Q: The target is an ABM domain-containing protein from Haladaptatus: MSEVVLVRQQLRPRKTEKLREWCAELEAREDEVMETLDNERVFTEARFLRSSEDGDFLFTFMEADDIEATKEAVEASEFDIDDDHAEVMDDVLVSGSTELLTPLDYFSNSARM

The starting binder is a nanobody, numbered sequentially along its chain: EVQLVESGGGLVQAGGSLGLSCSASGLTDIATESGWYRQAPGKQREFVARIDYFFRKIYADTVKGRFTISRDNAKNTVYLQMNSLKPEDTAVYYCSSELQGDSEYWGQGTLVTVSS

Predicted starting complex, target first:
């Protein structure tokens, strides 16, 4: 049984392009990303940007085997890419802006399309 | 009422180690970010370490490699393991926590003294 979270965070002014560039770098370093997801037992991770007159927001969806175990694996991580990610997120996100959205339902069809 | 209480401060010789803990009580929501800050006499409070909702860690350059922040959600406790201590690490150490839908909370501080 997997668990899902959706997290909303606010971007600091003028930091959205840095976030876009970092996400592009993550795609270019996909092998390293997959290695960390395996270690964290994360099945799906996706990031979404919402732009509005009130600011830009980052939405992160994560599906994992056990979210608390994922956190423990992240905490113990010695991967360079995780250090880089933490530093980027610290720079681009407004401190104290993290909000967890309440999951209502979740379906994962085992058939691939 | 949310209260943060630091413990583990004390006197230690240079090169030694000391572990701090920060226990939270009265939590009404999930802690989304926790951290440690310090203030030496006559100085401004400075950032030491932070751990976010996903347990990502960030450290001040002055402590990187020597200090380790960690979190135990089951105990609502944040830790700071301080190794290879230097006299420059002497300060009152404060923990902070931010809860979803709420403001930042601070503890009252614990004194760490590193003698040469």
């Amino acid at each position: 049984m997997s668990e899902v979270v959706l997290v909303r965070q606010q971007l600091r002014p003028r930091k959205t392009e840095k976030l876009r560039e970092w996400c592009a770098e993550l795609e270019a370093r996909e092998d390293e990303v997959m290695e960390t997801l395996d270690n964290e037992r994360v099945f799906t991770e996706a990031r979404f940007l919402r732009s509005s007159e009130d600011g830009d927001f980052l939405f992160t969806f994560m599906e994992a085997d056990d979210i608390e175990a994922t956190k423990e694996a992240v905490e113990a991580s010695e991967f360079d890419i995780d250090d880089d990610h933490a530093e980027v997120m610290d720079d681009v996100l407004v401190s104290g802006s993290t909000e967890l959205l309440t999951p209502l339902d979740y379906f994962s069809n085992s058939a691939r399309m | 009422e949310v209260q943060l209480v630091e413990s583990g401060g004390g006197l230690v010789q240079a090169g030694g180690s000391l572990g701090l803990s920060c226990s939270a009580s009265g939590l009404t929501d999930i802690a989304t970010e926790s951290g440690w800050y310090r203030q030496a006499p006559g100085k401004q409070r400075e950032f030491v370490a932070r751990i976010d909702y996903f347990f990502r860690k960030i450290y001040a350059d002055t402590v990187k490699g020597r200090f380790t922040i960690s979190r135990d959600n089951a105990k609502n406790t944040v830790y700071l393991q301080m190794n290879s201590l230097k006299p420059e690490d002497t300060a009152v150490y404060y923990c902070s926590s931010e809860l979803q839908g709420d403001s930042e909370y601070w503890g009252q501080g614990t004194l760490v003294t590193v003698s040469s």

A: Every structure and binding outcome here is predicted, not measured.

Q: Does Thr32Asp, in CDR1, make this binder stickier to the target?

A: No, it is predicted to be far less sticky. Binder Thr32 rests against target Thr98, whereas the mutant cannot be placed on the target with confidence. Trading a methyl-bearing side chain for a charge may spoil that contact. The starting sequence remains the working design.

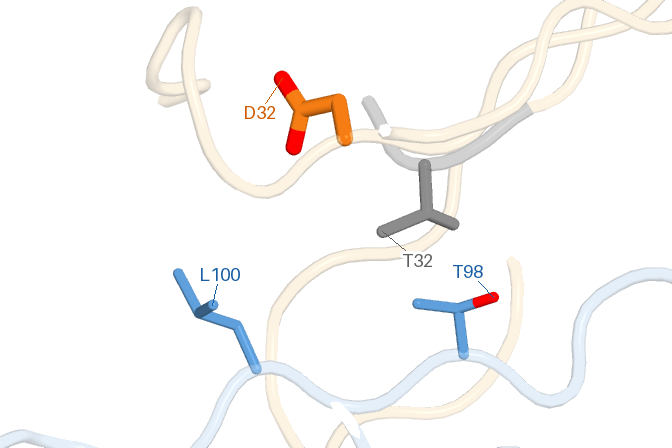
Thr32Asp is shown near target Thr98 and Leu100, with the old side chain gray, the new one orange and target residues blue. Here and below, any dashes link polar atoms that lie close in one sampled model; the text goes by what most predictions agree on, which may be fewer bonds.

Q: Does Arg56Tyr, in CDR2, weaken or strengthen the association?

A: It greatly strengthens the predicted association. The arginine hydrogen-bonds to target His85 and lies against His85 and Ala86. Tyrosine gives up the hydrogen bond but keeps both neighbors and adds target Val74 and Asp82. A broad ring probably fills this space between helical residues better than a flexible, charged chain. Arg56Tyr joins the working design.

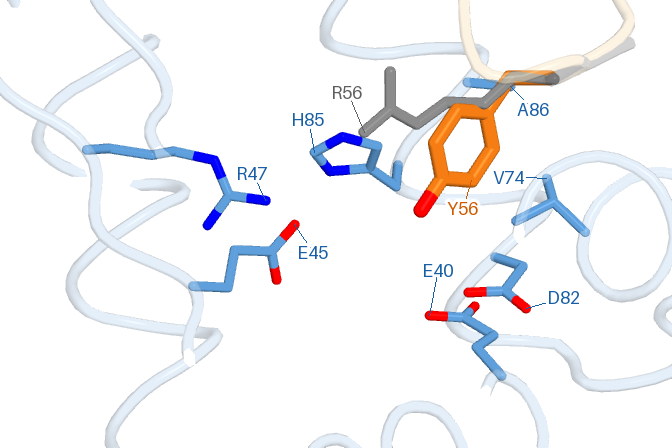
Arg56Tyr is shown with target residues including Val74, Asp82, His85 and Ala86.

Q: Following Ile58Val, in CDR2, how does the binder compare with the working design?

A: It is expected to bind comparably. Isoleucine contacts target Glu87 and Asp90, while valine contacts Ala86 and Asp90. Either branched side chain seems adequate against this helix, and Ile58 stays.

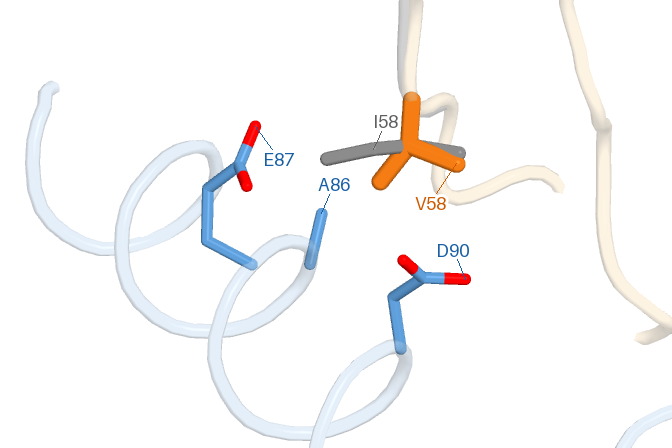
Ile58Val is shown beside target Ala86, Glu87 and Asp90.

Q: Does the CDR2 mutant Phe55Tyr/Tyr56Phe outperform the working design?

A: No, it is predicted to underperform by a wide margin. Binder position 55 keeps target Lys71 and Glu75 and adds Val74, and position 56 keeps the same partners, so the contacts do not explain the drop. The cost could come from adding one hydroxyl, removing the other, or both. Neither change is kept.

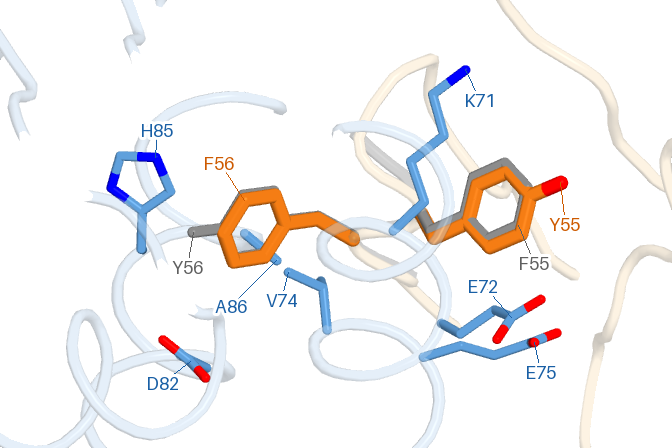
Phe55Tyr/Tyr56Phe is shown with target residues including Lys71, Val74, Glu75, Asp82 and His85.

Q: Which word fits binding after Phe54Met, in CDR2: stronger or weaker?

A: Weaker, and by a lot in the prediction. Binder Phe54 sits on Val7 and Met62 in the target's strands. Methionine keeps Met62 but trades Val7 for Thr70 and Lys71, and binder Glu33 loses its hydrogen bond to target Ser95. A rigid ring may cover this hydrophobic patch better, and Phe54 remains.

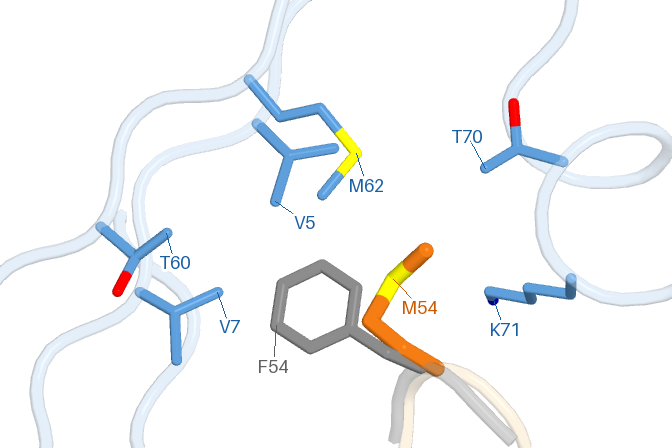
Phe54Met is shown with target residues including Val7, Met62, Thr70 and Lys71.

Q: Does Lys57Asn, in CDR2, make the binder stickier?

A: No, it is modelled as much less sticky, so Lys57 stays. The lysine lies along target Glu75 and hydrogen-bonds to its backbone. Asparagine only grazes Glu75 and Ala86, and binder Ile58 loses touch with target Glu87. The shorter side chain probably lacks the necessary reach.

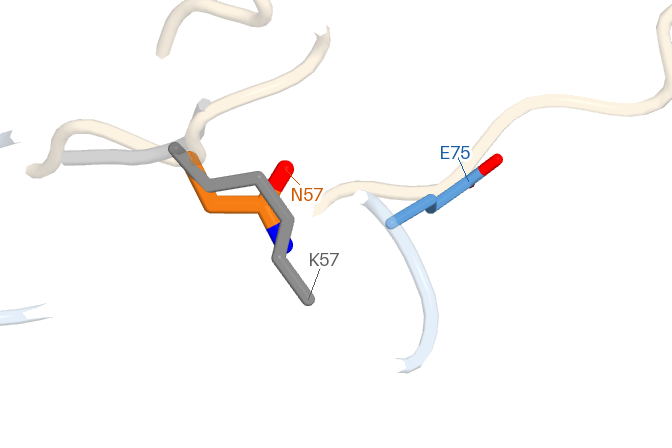
Lys57Asn is shown next to target Glu75.

Q: Does Tyr53Val/Phe54Tyr, in CDR2, weaken or strengthen the association?

A: It sharply weakens the computed association and is set aside. Binder Tyr53 covers target Val5, Val7, Lys71 and Leu100, while Phe54 covers Val7 and Met62. No reliable bound arrangement emerges for the mutant. Shrinking one ring and making the other more polar could each disturb this largely hydrophobic surface, but their effects cannot be separated.

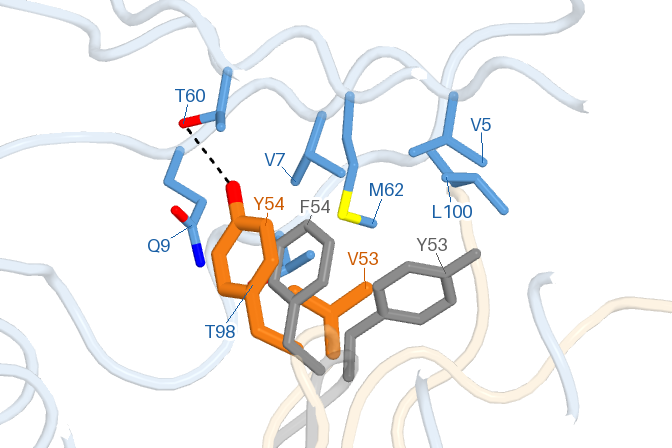
Tyr53Val/Phe54Tyr is shown with target residues including Val5, Val7, Met62 and Leu100.

Q: After Arg50Lys, in CDR2, how does binding compare with the working design?

A: Predicted binding is comparable. Both side chains form a salt bridge with target Asp90, suggesting that either positive group serves. Binder Glu33 loses its hydrogen bond to the backbone of target Gly96, with no evident net cost. Arg50 is retained.

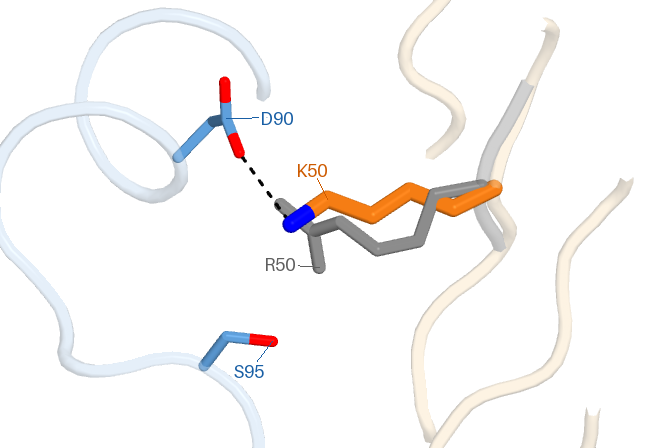
Arg50Lys is shown with target Asp90 and Ser95.

Q: Does the Tyr56Ser mutant outperform the working design?

A: No, its modelled binding falls far short. Serine loses target Asp82 and His85 and only brushes Val74 and Ala86. The backbone of binder framework residue Arg71 also loses its hydrogen bond to target Glu75. A hydroxyl without the ring appears insufficient, and Tyr56 stays.

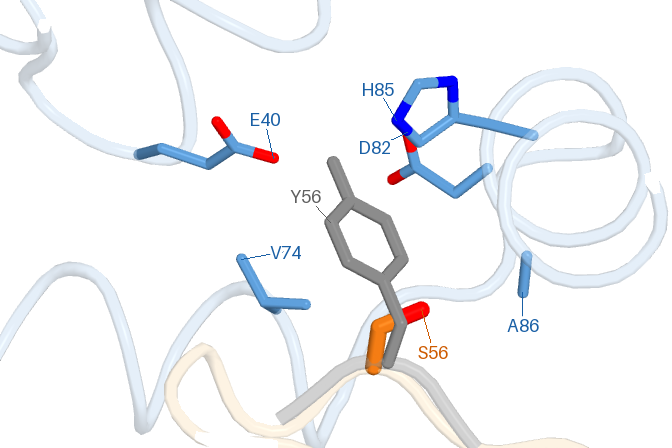
Tyr56Ser is shown among target Glu40, Val74, Asp82, His85 and Ala86.

Q: Pick the word for binding with Glu98Tyr, in CDR3: stronger or weaker?

A: Stronger, by prediction. The glutamate touches target Gly96 and hydrogen-bonds to its backbone, whereas tyrosine lies across both Ser95 and Gly96. Binder Glu33 also switches from hydrogen bonding with Ser95 to packing against it. Glycine leaves the backbone of this target loop accessible, which may suit a flat ring. Glu98Tyr is carried forward alongside Arg56Tyr.

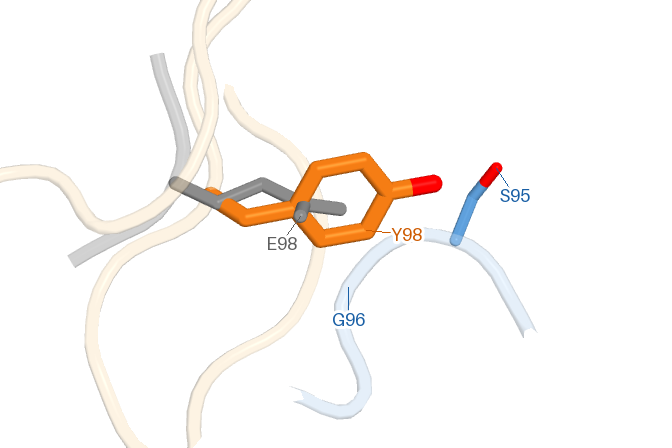
Glu98Tyr is shown beside target Ser95 and Gly96.

Q: On this new background, does Ile58Val make the binder stickier?

A: No, it is again predicted to be about equally sticky. Isoleucine now touches target Ala86, Glu87 and Asp90, and valine keeps all but Glu87. The extra carbon seems to contribute little, though the working design keeps Ile58.

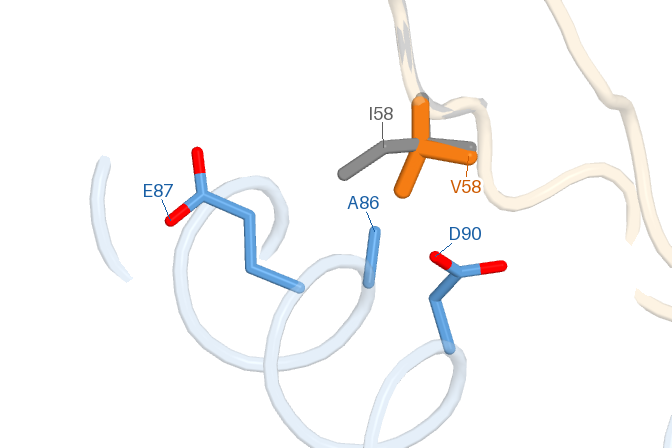
Ile58Val is shown with target Ala86, Glu87 and Asp90.

Q: Does Tyr56Ala weaken or strengthen the association?

A: It is expected to weaken it greatly. Where tyrosine fits against target Val74, Asp82, His85 and Ala86, alanine makes only glancing contact with Val74 and Ala86. As with serine, a small side chain seems to leave this space unfilled. Tyr56 is retained.

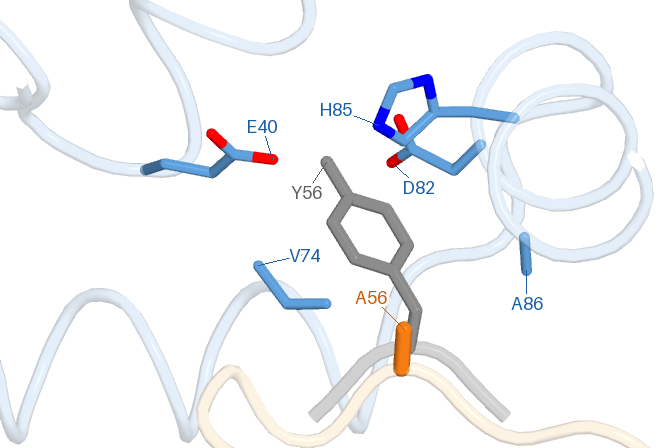
Tyr56Ala is shown among target Glu40, Val74, Asp82, His85 and Ala86.

Q: Following Gln100Asn, in CDR3, how does the binder compare with the working design?

A: It binds comparably in the prediction. The shorter amide loses contact with target Glu99 but still touches target Leu100 and hydrogen-bonds to its backbone. That shared interaction may be the useful part. Binder Gln100 stays.

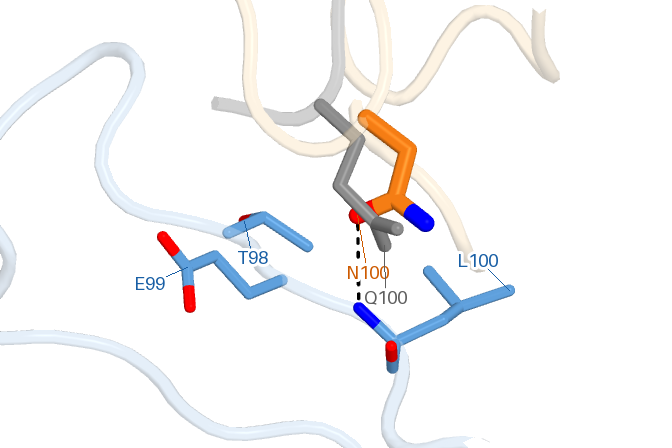
Gln100Asn is shown near target Thr98, Glu99 and Leu100.

Q: Does Glu33Val/Tyr98Ala, spanning CDR1 and CDR3, outperform the working design?

A: No, it is computed to underperform badly and is dropped. Binder Glu33 touches target Ser95 and hydrogen-bonds to the Gly96 backbone, while binder Tyr98 covers both residues. Valine hardly reaches either, and alanine just skims Gly96. Binder Tyr53 also loses target Val5. A looser hold on the loop is the likely cause, though neither change can be blamed alone.

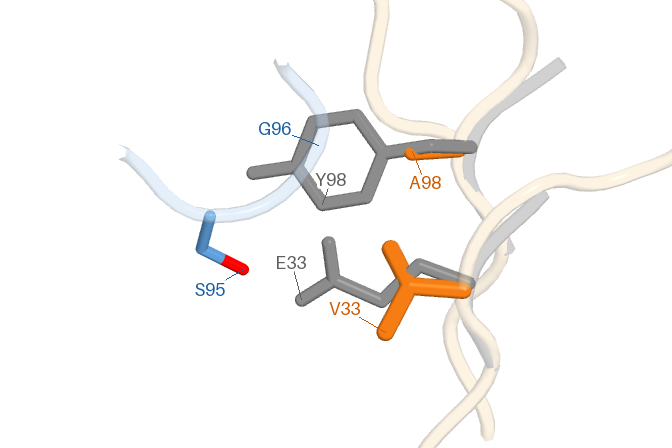
Glu33Val/Tyr98Ala is shown with target Ser95 and Gly96.

Q: Is binding stronger or weaker with Tyr53Ser/Tyr56His?

A: Much weaker, as modelled, so both tyrosines stay. Serine gives up target Val5, Val7 and Leu100, leaving faint contact with Lys71 and Thr98. Histidine keeps target Val74, His85 and Ala86 but misses Asp82. Elsewhere, binder Phe55 gains target Val74 and binder Glu33 loses its packing against Ser95. Reduced aromatic coverage is a plausible cause, with each change's share unknown.

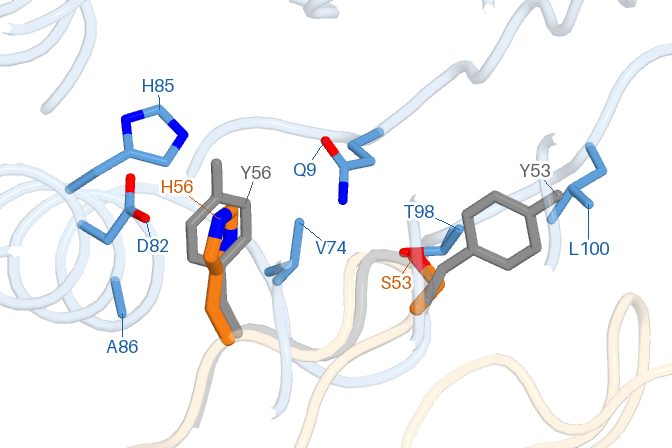
Tyr53Ser/Tyr56His is shown with target residues including Val74, Asp82, His85, Thr98 and Leu100.

Q: Does Ile58Tyr make the binder stickier?

A: No, it is predicted to be less sticky. Tyrosine keeps target Ala86 and Asp90 but loses Glu87, and binder Tyr98 loses target Ser95. Valine also gives up Glu87 without penalty, so the ring's bulk or its effect on the loop contact is the likelier problem. Ile58 remains.

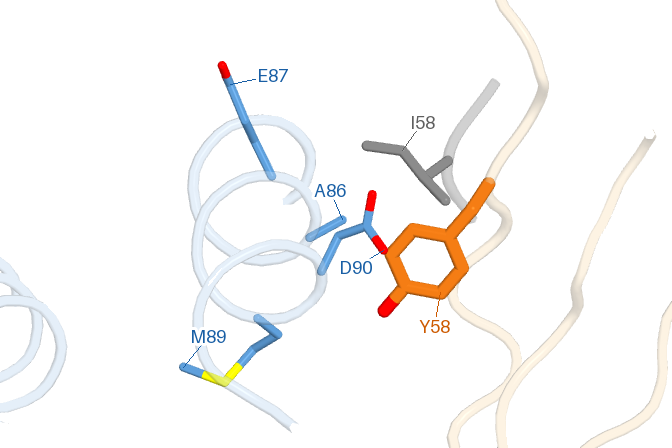
Ile58Tyr is shown beside target Ala86, Glu87, Met89 and Asp90.

Q: Does Ile30Glu/Phe55Gly, spanning CDR1 and CDR2, weaken or strengthen the association?

A: It strengthens the predicted association. Binder Ile30 has no consistent partner, whereas glutamate forms a salt bridge with target Lys71, despite the like charge of target Glu68 nearby. Binder Phe55 leans on target Lys71 and Glu75; glycine scarcely meets those or Val74, but binder Ile51 now settles against Glu75. The gain could reflect the new charge pair, a closer fit permitted by glycine, or both. The two changes enter the working design together.

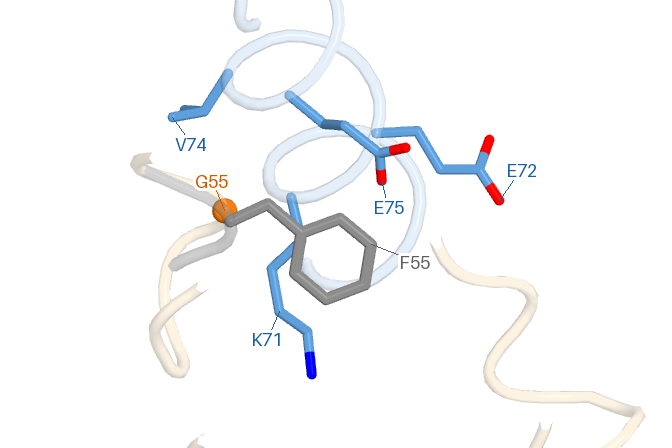
Phe55Gly is shown with target Lys71, Glu72, Val74 and Glu75.

Q: Following Phe54Lys, how does the binder compare with the working design?

A: It is expected to bind worse. Phenylalanine here contacts target Val7, Thr60 and Met62. Lysine forms salt bridges with target Glu40 and Glu45 and touches Met62 and Val74, but leaves Val7 and Thr60. Binder Tyr53 also loses target Val5 and Lys71. The charge pairs apparently fail to repay the lost packing, and Phe54 stays.

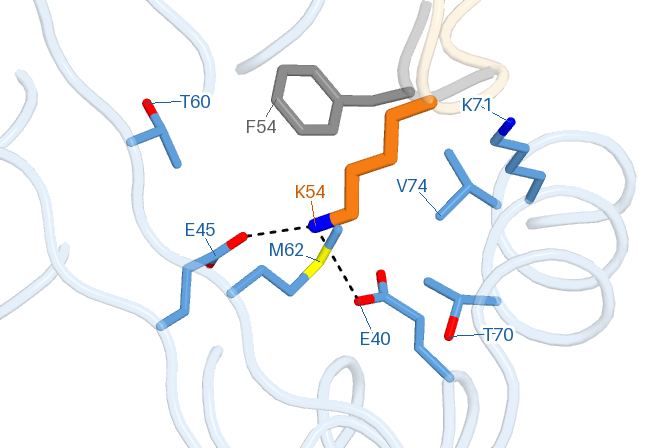
Phe54Lys is shown with target residues including Glu40, Glu45, Thr60, Met62 and Val74.

Q: Which design comes out best overall?

A: The one carrying Ile30Glu/Phe55Gly/Arg56Tyr/Glu98Tyr. It is predicted to bind far better than the starting nanobody, and its modelled interface is confident.

Its sequence is: EVQLVESGGGLVQAGGSLGLSCSASGLTDEATESGWYRQAPGKQREFVARIDYFGYKIYADTVKGRFTISRDNAKNTVYLQMNSLKPEDTAVYYCSSYLQGDSEYWGQGTLVTVSS

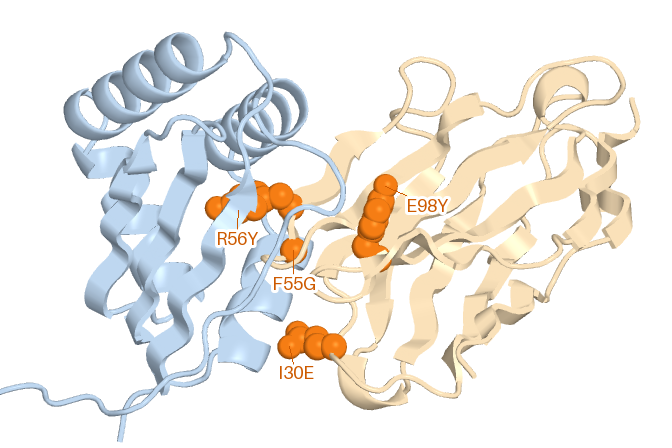
The whole final complex is shown with the target pale blue, the binder pale orange and the side chains that differ from the start as orange spheres.

Q: What does this target want from a binder?

A: The predictions favor an aromatic core. Binder Tyr53 and Phe54 cover the hydrophobic strand surface around target Val5, Val7 and Met62. Binder Tyr56 fills the space among target Val74, Asp82, His85 and Ala86, and binder Tyr98 lies over the target's Ser95 and Gly96.

Around that core, they favor arginine or lysine at binder position 50 facing target Asp90, a long lysine at 57 reaching target Glu75, isoleucine or valine at 58, and either amide at 100 for the backbone of target Leu100. Binder Glu30, facing target Lys71, and Gly55 are supported only as a pair.

They disfavor aspartate at binder position 32, methionine or lysine at 54, small residues at 56, asparagine at 57 and tyrosine at 58. Shrinking Tyr53 or stripping the loop contacts of Glu33 and Tyr98 also looks risky, though that evidence comes from combined changes. In the core, predicted binding favors keeping a well-fitted ring over exchanging it for salt bridges.